# Building a Binder for Sigma-24, One Mutant at a Time

The starting design is an 86-residue minibinder: a helix, a pair of strands, a long acidic loop and a second helix. It is aimed at the bacterial RNA polymerase subunit sigma-24, a protein that helps the polymerase recognize promoters. How it sits on the target is unclear, because the prediction does not settle on one trustworthy placement. All structures and outcomes here are computed, with each mutant judged on its modelled interface; nothing has been measured.

Target, sigma-24: MIREFLKGNQSSFNRLVLKYQNKIFNLCYRMLGDQAEAEDVAQDVFVTLFRSVKTFRGDSLFSTWVFRITVNHCKNRLKYLTRRNYFRTQSLDQPLPTEEGEVTPDVEDDGETPEEILVTSEIQDLIQRKIGELDEEHRTAIVLRDIQGLSYQEIADILHLKEGTVKSRIHRARLELKEKLEREGKF

Starting design: EELIKIAIKLAAKSGKPFKFKHKNKEFKAYPLLNFDNELVIIVFPDDDDDDDYDDDDDDDEDEAYEEVLKEVLEQLKELAEELLKQ

Modelled complex:
Amino acid sequence: MIREFLKGNQSSFNRLVLKYQNKIFNLCYRMLGDQAEAEDVAQDVFVTLFRSVKTFRGDSLFSTWVFRITVNHCKNRLKYLTRRNYFRTQSLDQPLPTEEGEVTPDVEDDGETPEEILVTSEIQDLIQRKIGELDEEHRTAIVLRDIQGLSYQEIADILHLKEGTVKSRIHRARLELKEKLEREGKF
Amino acid sequence: EELIKIAIKLAAKSGKPFKFKHKNKEFKAYPLLNFDNELVIIVFPDDDDDDDYDDDDDDDEDEAYEEVLKEVLEQLKELAEELLKQ
Repeated sequence: MIREFLKGNQSSFNRLVLKYQNKIFNLCYRMLGDQAEAEDVAQDVFVTLFRSVKTFRGDSLFSTWVFRITVNHCKNRLKYLTRRNYFRTQSLDQPLPTEEGEVTPDVEDDGETPEEILVTSEIQDLIQRKIGELDEEHRTAIVLRDIQGLSYQEIADILHLKEGTVKSRIHRARLELKEKLEREGKF
Repeated sequence: EELIKIAIKLAAKSGKPFKFKHKNKEFKAYPLLNFDNELVIIVFPDDDDDDDYDDDDDDDEDEAYEEVLKEVLEQLKELAEELLKQ
């Protein structure tokens, strides 16, 4: 698959997208906390992968290279969003958006009851909000380790850190997330 | 799939994380569902005691974390299987 992609085969690129799509999107979502932003960044990541695959030297695992590109895109997006929110706060003359977009009812409700789905979403949303309250460095470490399941060495390669620094950062990130979750009174 | 959904429902209905002990350390575990229905479990030390503090034995801590993760996954699978029999 990767070798055929390097030969410019579009079908091989589509298979690569399918293989990594969920992992890249999950990483973006956990970093950004917004589905629309995560979709935008994930698309940008795949564009970068498509343009840059010929420069992949094999110095690292291909997955490490993919995650490195993804993390870099997420960090840049966070910087952009932080700067944009600063300017938007100073310019609050825009009206509230109206609900003019067509709202199509969700028709796939043959599965679980809405009540059970709603409760599950609330817990996941809470956890995601507390992840989003972490410092960027702590958030990145815990997302790569505990959500993506990467080894300490893989994370060290992605972040250009010593393994010992990765381990201590993950430890501190876990403690911070634990404290934030416990303050909600449910944990 | 079905087991994952049941595990998430159990965690949500309890409103509390799973608590357990491993090698005299207490841990909490929080299940989280990724978009491809992959179950991910975030595990924390429950007591923030000082003896776990900066002990330089990173390999032992990592091994304990992985063993805890396996136990939590097995407990979730057992609970899900029992719930499915209802």

Each mutant is compared with the working design, the best found so far, and replaces it only if it is predicted to do better.

1. What is the net effect on predicted binding when the working design takes the mutations K5R and K9S? No net effect is expected, so the working design stays as it is. Both residues sit on the binder's first helix. K5R keeps the positive charge, while K9S swaps a long charged chain for a small polar one. Neither the old nor the new placement is reliable enough to show what these residues touch, so the contacts cannot explain the result.

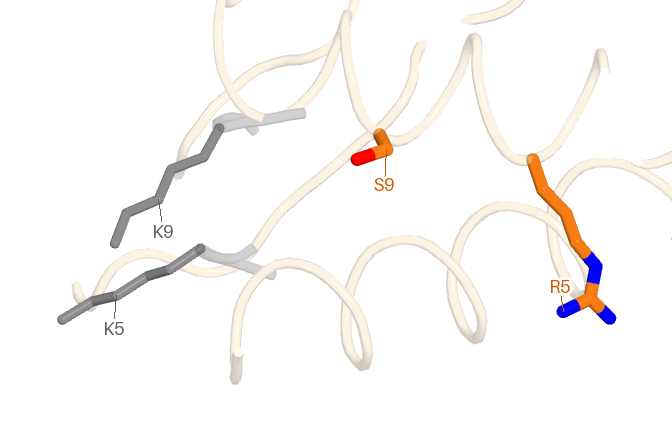
Close-up of K5R and K9S, with old side chains in gray, new ones in orange and the target's residues in blue; no target residue is close enough to be drawn. Only one of the repeated predictions is pictured each time, with dashes for its possible hydrogen bonds; the description keeps to bonds found in a majority of the models.

2. Do K28R, I41T, I42K and E66K together strengthen the predicted binding? No, binding is predicted to get weaker, and none of the four is kept. K28 is on the second strand, I41 and I42 are on the third, and E66 is on the second helix. The set makes two greasy strand residues polar or charged and turns an acid into a base. With no dependable placement before or after, the loss cannot be pinned on any one mutation.

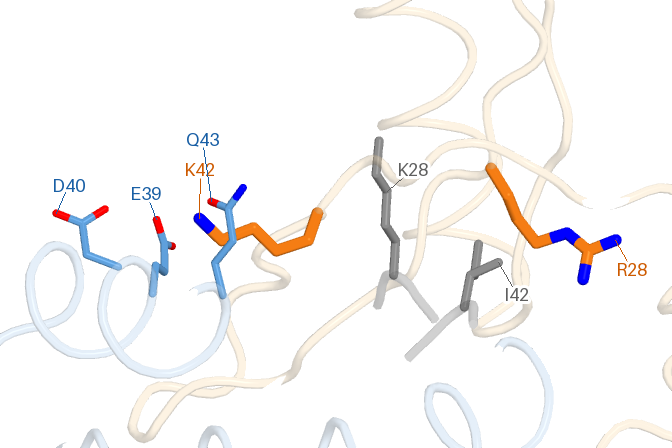
Close-up of I42K and K28R, with the old binder laid onto the new pose and target residues E39, D40 and Q43 drawn.

3. Assess whether F44I with D51P damages predicted binding. It doesn't; binding is predicted to improve, and both mutations join the working design. The binder now has a believable placement. I44, on the third strand, lies against the target's R174, L177 and K178, while P51, in the acidic loop, holds no lasting contact. A compact greasy side chain plausibly suits L177 and the carbon-rich stems of its basic neighbors, but the two mutations came together and the credit cannot be divided.

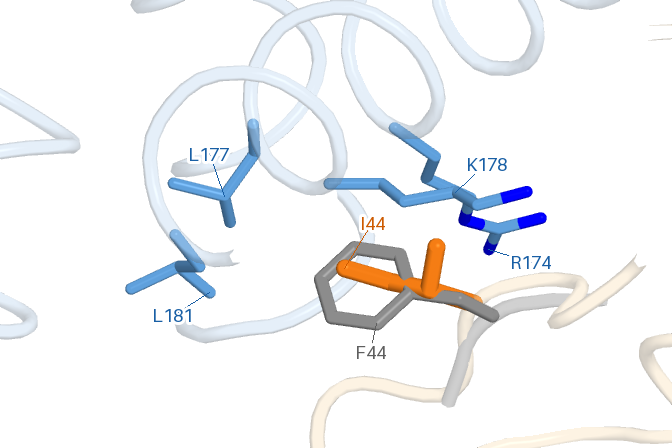
Close-up of F44I, with target residues R174, L177, K178 and L181 drawn.

4. What happens to predicted binding when the working design becomes the I42K, D50E mutant? A large net loss is expected, and the working design is unchanged. I42, on the third strand, rests against the target's D146 and L177; D50, in the loop, has no stable partner. In the mutant the placement is no longer trustworthy. A likely reason is that lysine puts a charge where a greasy side chain met L177, and the nearby acid D146 does not make up for it. D50E still shares the test.

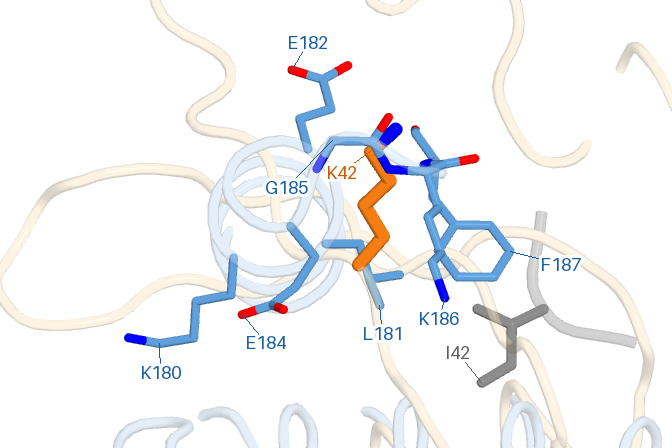
Close-up of I42K, with the variant laid onto the earlier design's pose and target residues K180, L181, E182, E184, G185, K186 and F187 drawn.

5. Do K16I and N34Y strengthen the predicted binding of binder to target? No, binding is predicted to get much weaker, and both are dropped. K16 is in a loop and has no lasting contact. N34, on the second strand, sits against the target's N26, and that contact disappears along with the dependable placement. Tyrosine is far bulkier than asparagine and may not fit beside N26, though K16I could also contribute.

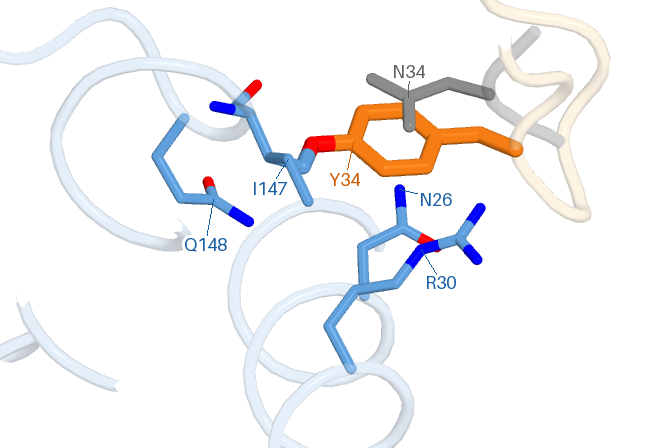
Close-up of N34Y, with target residues N26, R30, I147 and Q148 drawn.

6. Assess whether D46M damages predicted binding. It doesn't; binding is predicted to hold steady, and the working design keeps D46. This loop residue places its negative charge near another on the target, E182. Methionine removes that repulsion and lies against K178 instead. The new contact looks reasonable, yet by itself it brings no predicted gain.

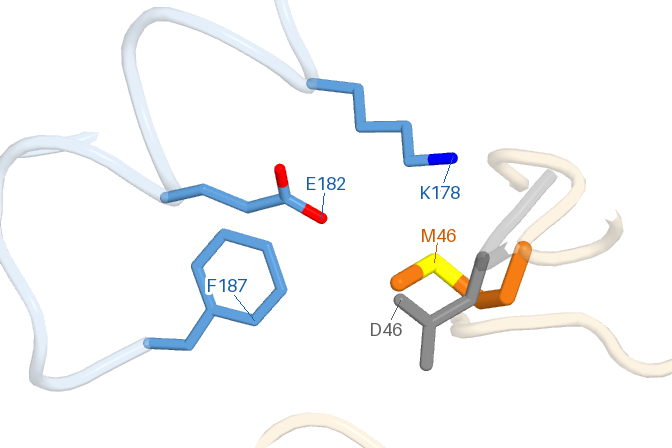
Close-up of D46M, with target residues K178, E182 and F187 drawn.

7. What is the net effect on predicted binding of the single mutation L32D? There is none to speak of, and L32 stays. On the second strand, L32 packs against the target's I127. Aspartate gives that up, forms a salt bridge with R30 and touches Q124. Elsewhere, the binder's P17 leaves F187 and its F35 leaves Y29. The gain in charge pairing is probably offset by the lost greasy contacts.

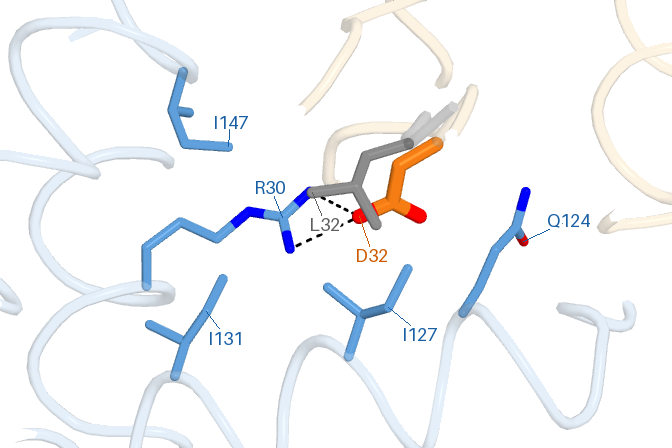
Close-up of L32D, with target residues R30, Q124, I127, I131 and I147 drawn.

8. Do D52E and E66Q strengthen the predicted binding? Yes, binding is predicted to get stronger, and both are carried forward. The reason is not obvious. Loop residue 52 has no lasting contact before or after, and residue 66, on the second helix, only grazes the target's R145 in either form. Nearby, the binder's Y65 gains a hydrogen bond to D146, but D48 also moves close to the like-charged E182. The contacts do not fully account for the improvement.

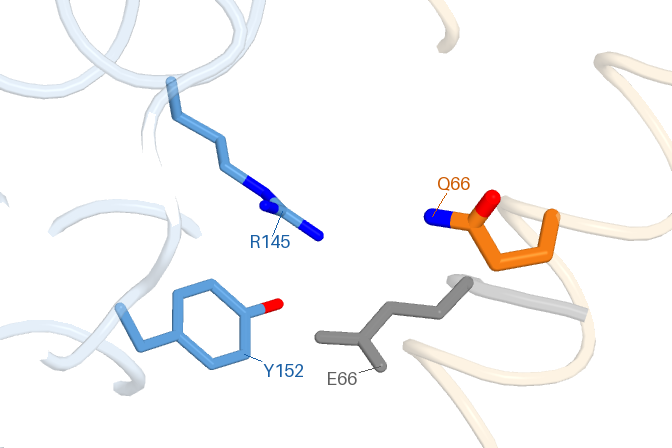
Close-up of E66Q, with target residues R145 and Y152 drawn.

9. Assess whether V43I with D50E damages predicted binding. It does; binding is predicted to suffer, so neither is kept. V43, on the third strand, lightly touches the target's D146 and R174; isoleucine keeps only R174. Lengthening D50 in the loop loses its slight contact with H171. The binder's I42 also leaves I147, and Y53 leaves H171. The backbone of P45 gains a hydrogen bond to K178 and D48 moves away from E182, but the lost packing may outweigh both.

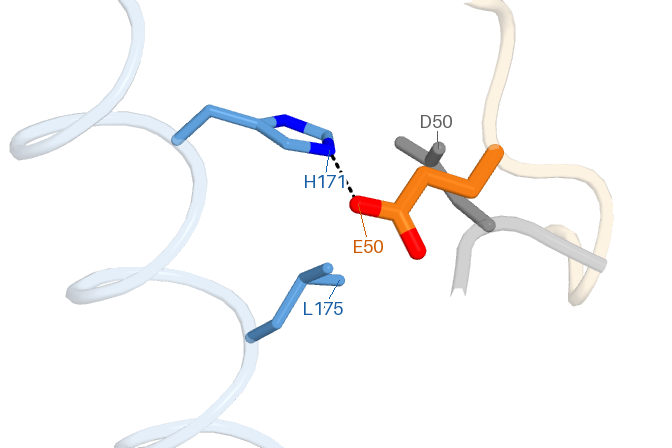
Close-up of D50E, with target residues H171 and L175 drawn.

10. What does Y65H do to the predicted binding of the working design? No net effect is expected, and Y65 stays. This second-helix tyrosine hydrogen-bonds to the target's D146 and packs against D146 and R174. Histidine keeps the hydrogen bond but loses the packing, as expected of a smaller ring. D48 also moves away from E182, which may help to balance the loss.

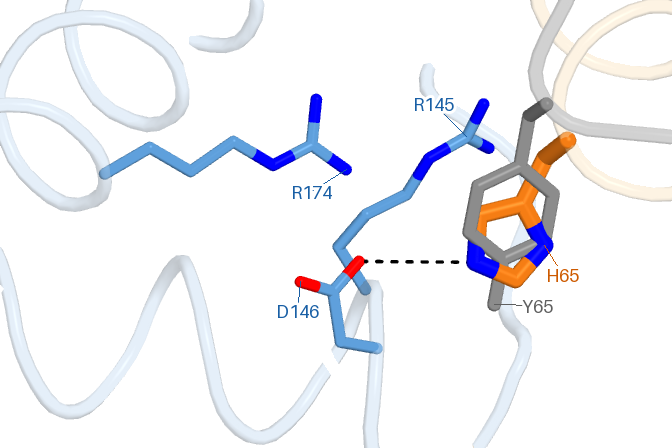
Close-up of Y65H, with the old binder laid onto the new pose and target residues R145, D146 and R174 drawn.

11. Do L32Y, I44M, P45D and Y65H together strengthen the predicted binding? No, binding is predicted to be far weaker, and all four are discarded. Before the change, L32 packs on the target's Q124 and I127, I44 on L177 and K178, P45 on R174, and Y65 on D146 and R174. Afterwards no placement can be trusted. Y65H alone made little difference, so suspicion falls on the three strand mutations, which disturb neighboring contacts all at once. This test cannot separate them.

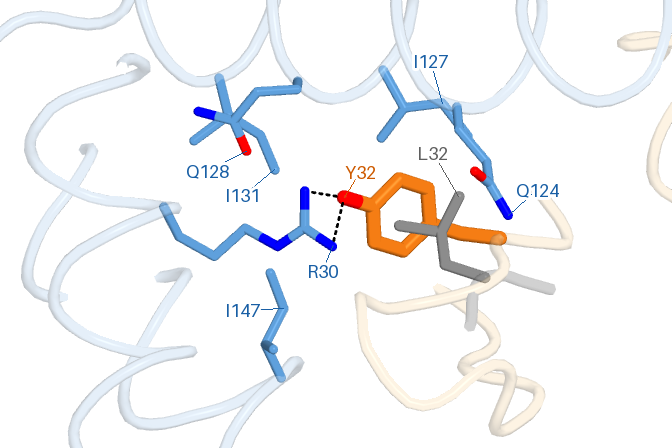
Close-up of L32Y, with target residues R30, Q124, I127, Q128, I131 and I147 drawn.

12. Assess whether D58Y damages predicted binding. It doesn't; binding is predicted to improve, and Y58 enters the working design. At the start of the second helix, D58 touches only the target's K167. Tyrosine reaches K167, S168 and H171, and its broad aromatic side chain likely covers more of the surface. The improvement comes even though Y65 loses its hydrogen bond to D146. As the only mutation, D58Y earns the credit.

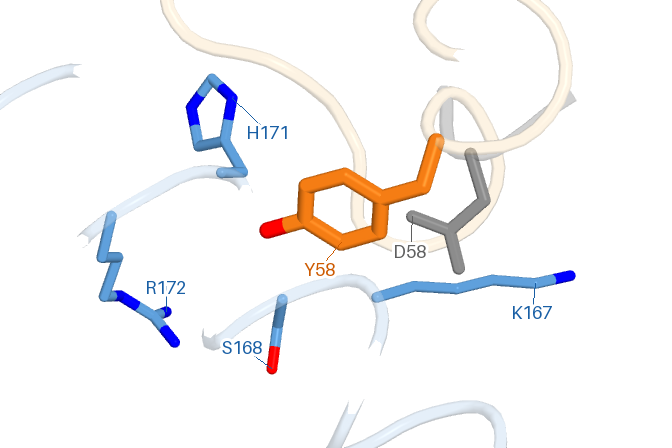
Close-up of D58Y, with target residues K167, S168, H171 and R172 drawn.

13. What is the net effect on predicted binding of adding K5R, L32D, D46M and Y53L together? A large net gain is expected, and all four are carried forward. D32 exchanges packing on the target's Q124 and I127 for a salt bridge with R30. M46 ends the repulsion with E182, packs on K178 and bonds to it through its backbone. L53 stays against H171, as Y53 did, and R5 touches nothing steadily. The backbones of V43 and Y58 also gain hydrogen bonds, to D146 and Y152. L32D and D46M each did little alone, so the gain may depend on the combination or on the new background.

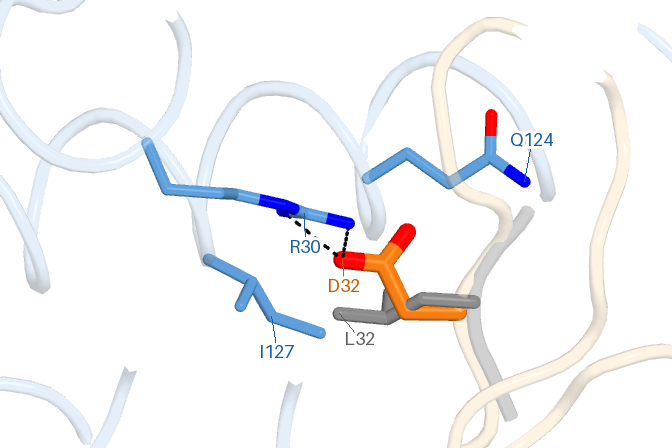
Close-up of L32D, with target residues R30, Q124 and I127 drawn.

14. Do P31L and I44F strengthen the predicted binding? No, binding is predicted to be much weaker, and the working design stands. P31, on the second strand, only brushes the target's I127, and so does leucine. F44 keeps the contacts with R174, L177 and K178 and adds L181, yet the whole binder shifts. I42 leaves I147, and the V43 backbone loses its hydrogen bonds to D146 and R174. The larger ring may crowd its site, though P31L is not ruled out.

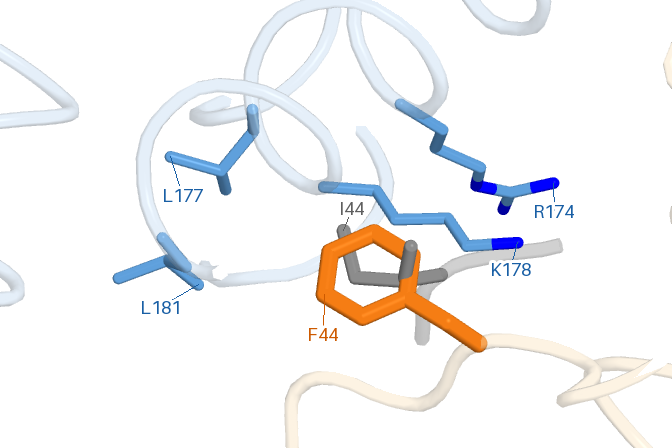
Close-up of I44F, with target residues R174, L177, K178 and L181 drawn.

15. Assess whether F35P with I44F damages predicted binding. It does, severely, and neither is kept. F35, in the loop after the second strand, packs on the target's F25, and its backbone hydrogen-bonds to N26. Neither contact survives in a dependable placement. Proline lacks the aromatic ring that met F25, a plausible cause, but I44F is again present and shares the blame.

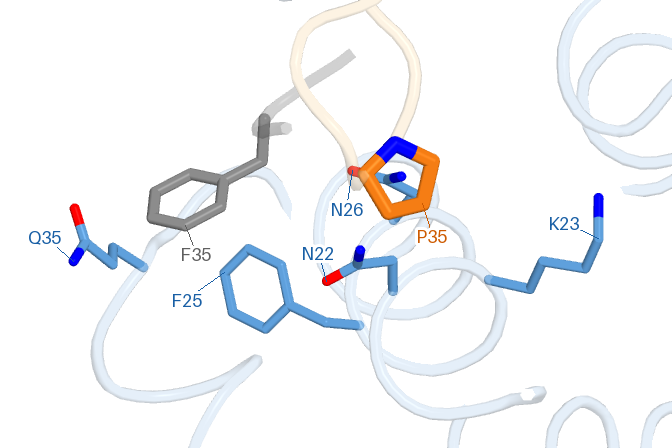
Close-up of F35P, with the variant laid onto the earlier design's pose and target residues N22, K23, F25, N26 and Q35 drawn.

The best design overall is the mutant that added K5R, L32D, D46M and Y53L. It is predicted to bind far better than the starting design, with a confident modelled interface.

Final design: EELIRIAIKLAAKSGKPFKFKHKNKEFKAYPDLNFDNELVIIVIPMDDDDPELDDDDYDDEDEAYQEVLKEVLEQLKELAEELLKQ

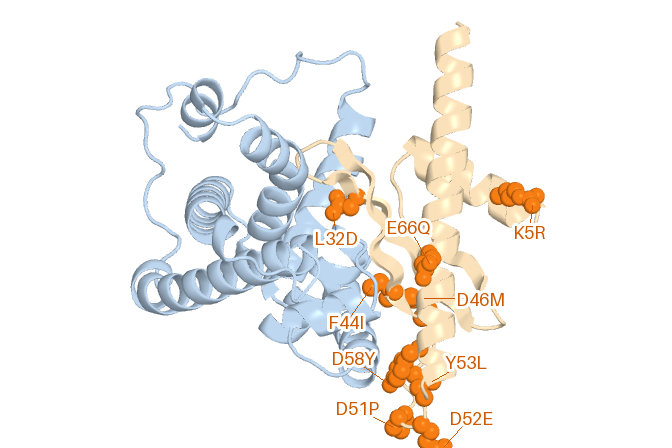
The whole final complex, with the target in pale blue, the binder in pale orange and the side chains that differ from the start as orange spheres.

What does this target want from a binder? The predictions favor a compact, greasy third strand: I42 against I147, and I44 against R174, L177 and K178. Lysine at 42 and phenylalanine at 44 appear only in mutants that fare worse than their isoleucine counterparts, though always with other mutations. On the second strand, the model favors polar or acidic groups near R30, such as D32 and N34, with F35 packing on F25. Aspartate at 32 was neutral alone, so its value may depend on context; tyrosine at 34 and proline at 35 are best avoided, with the same caution about shared tests. In the loop, M46 suits K178 better than an acid facing E182, although that swap also did little alone. On the second helix, Y58 has the clearest support, covering K167, S168 and H171. Around it, acids match the target's bases: D59 with K167, E61 with R174 and D62 with R145. These acids were never varied, so their importance is inferred from contacts alone.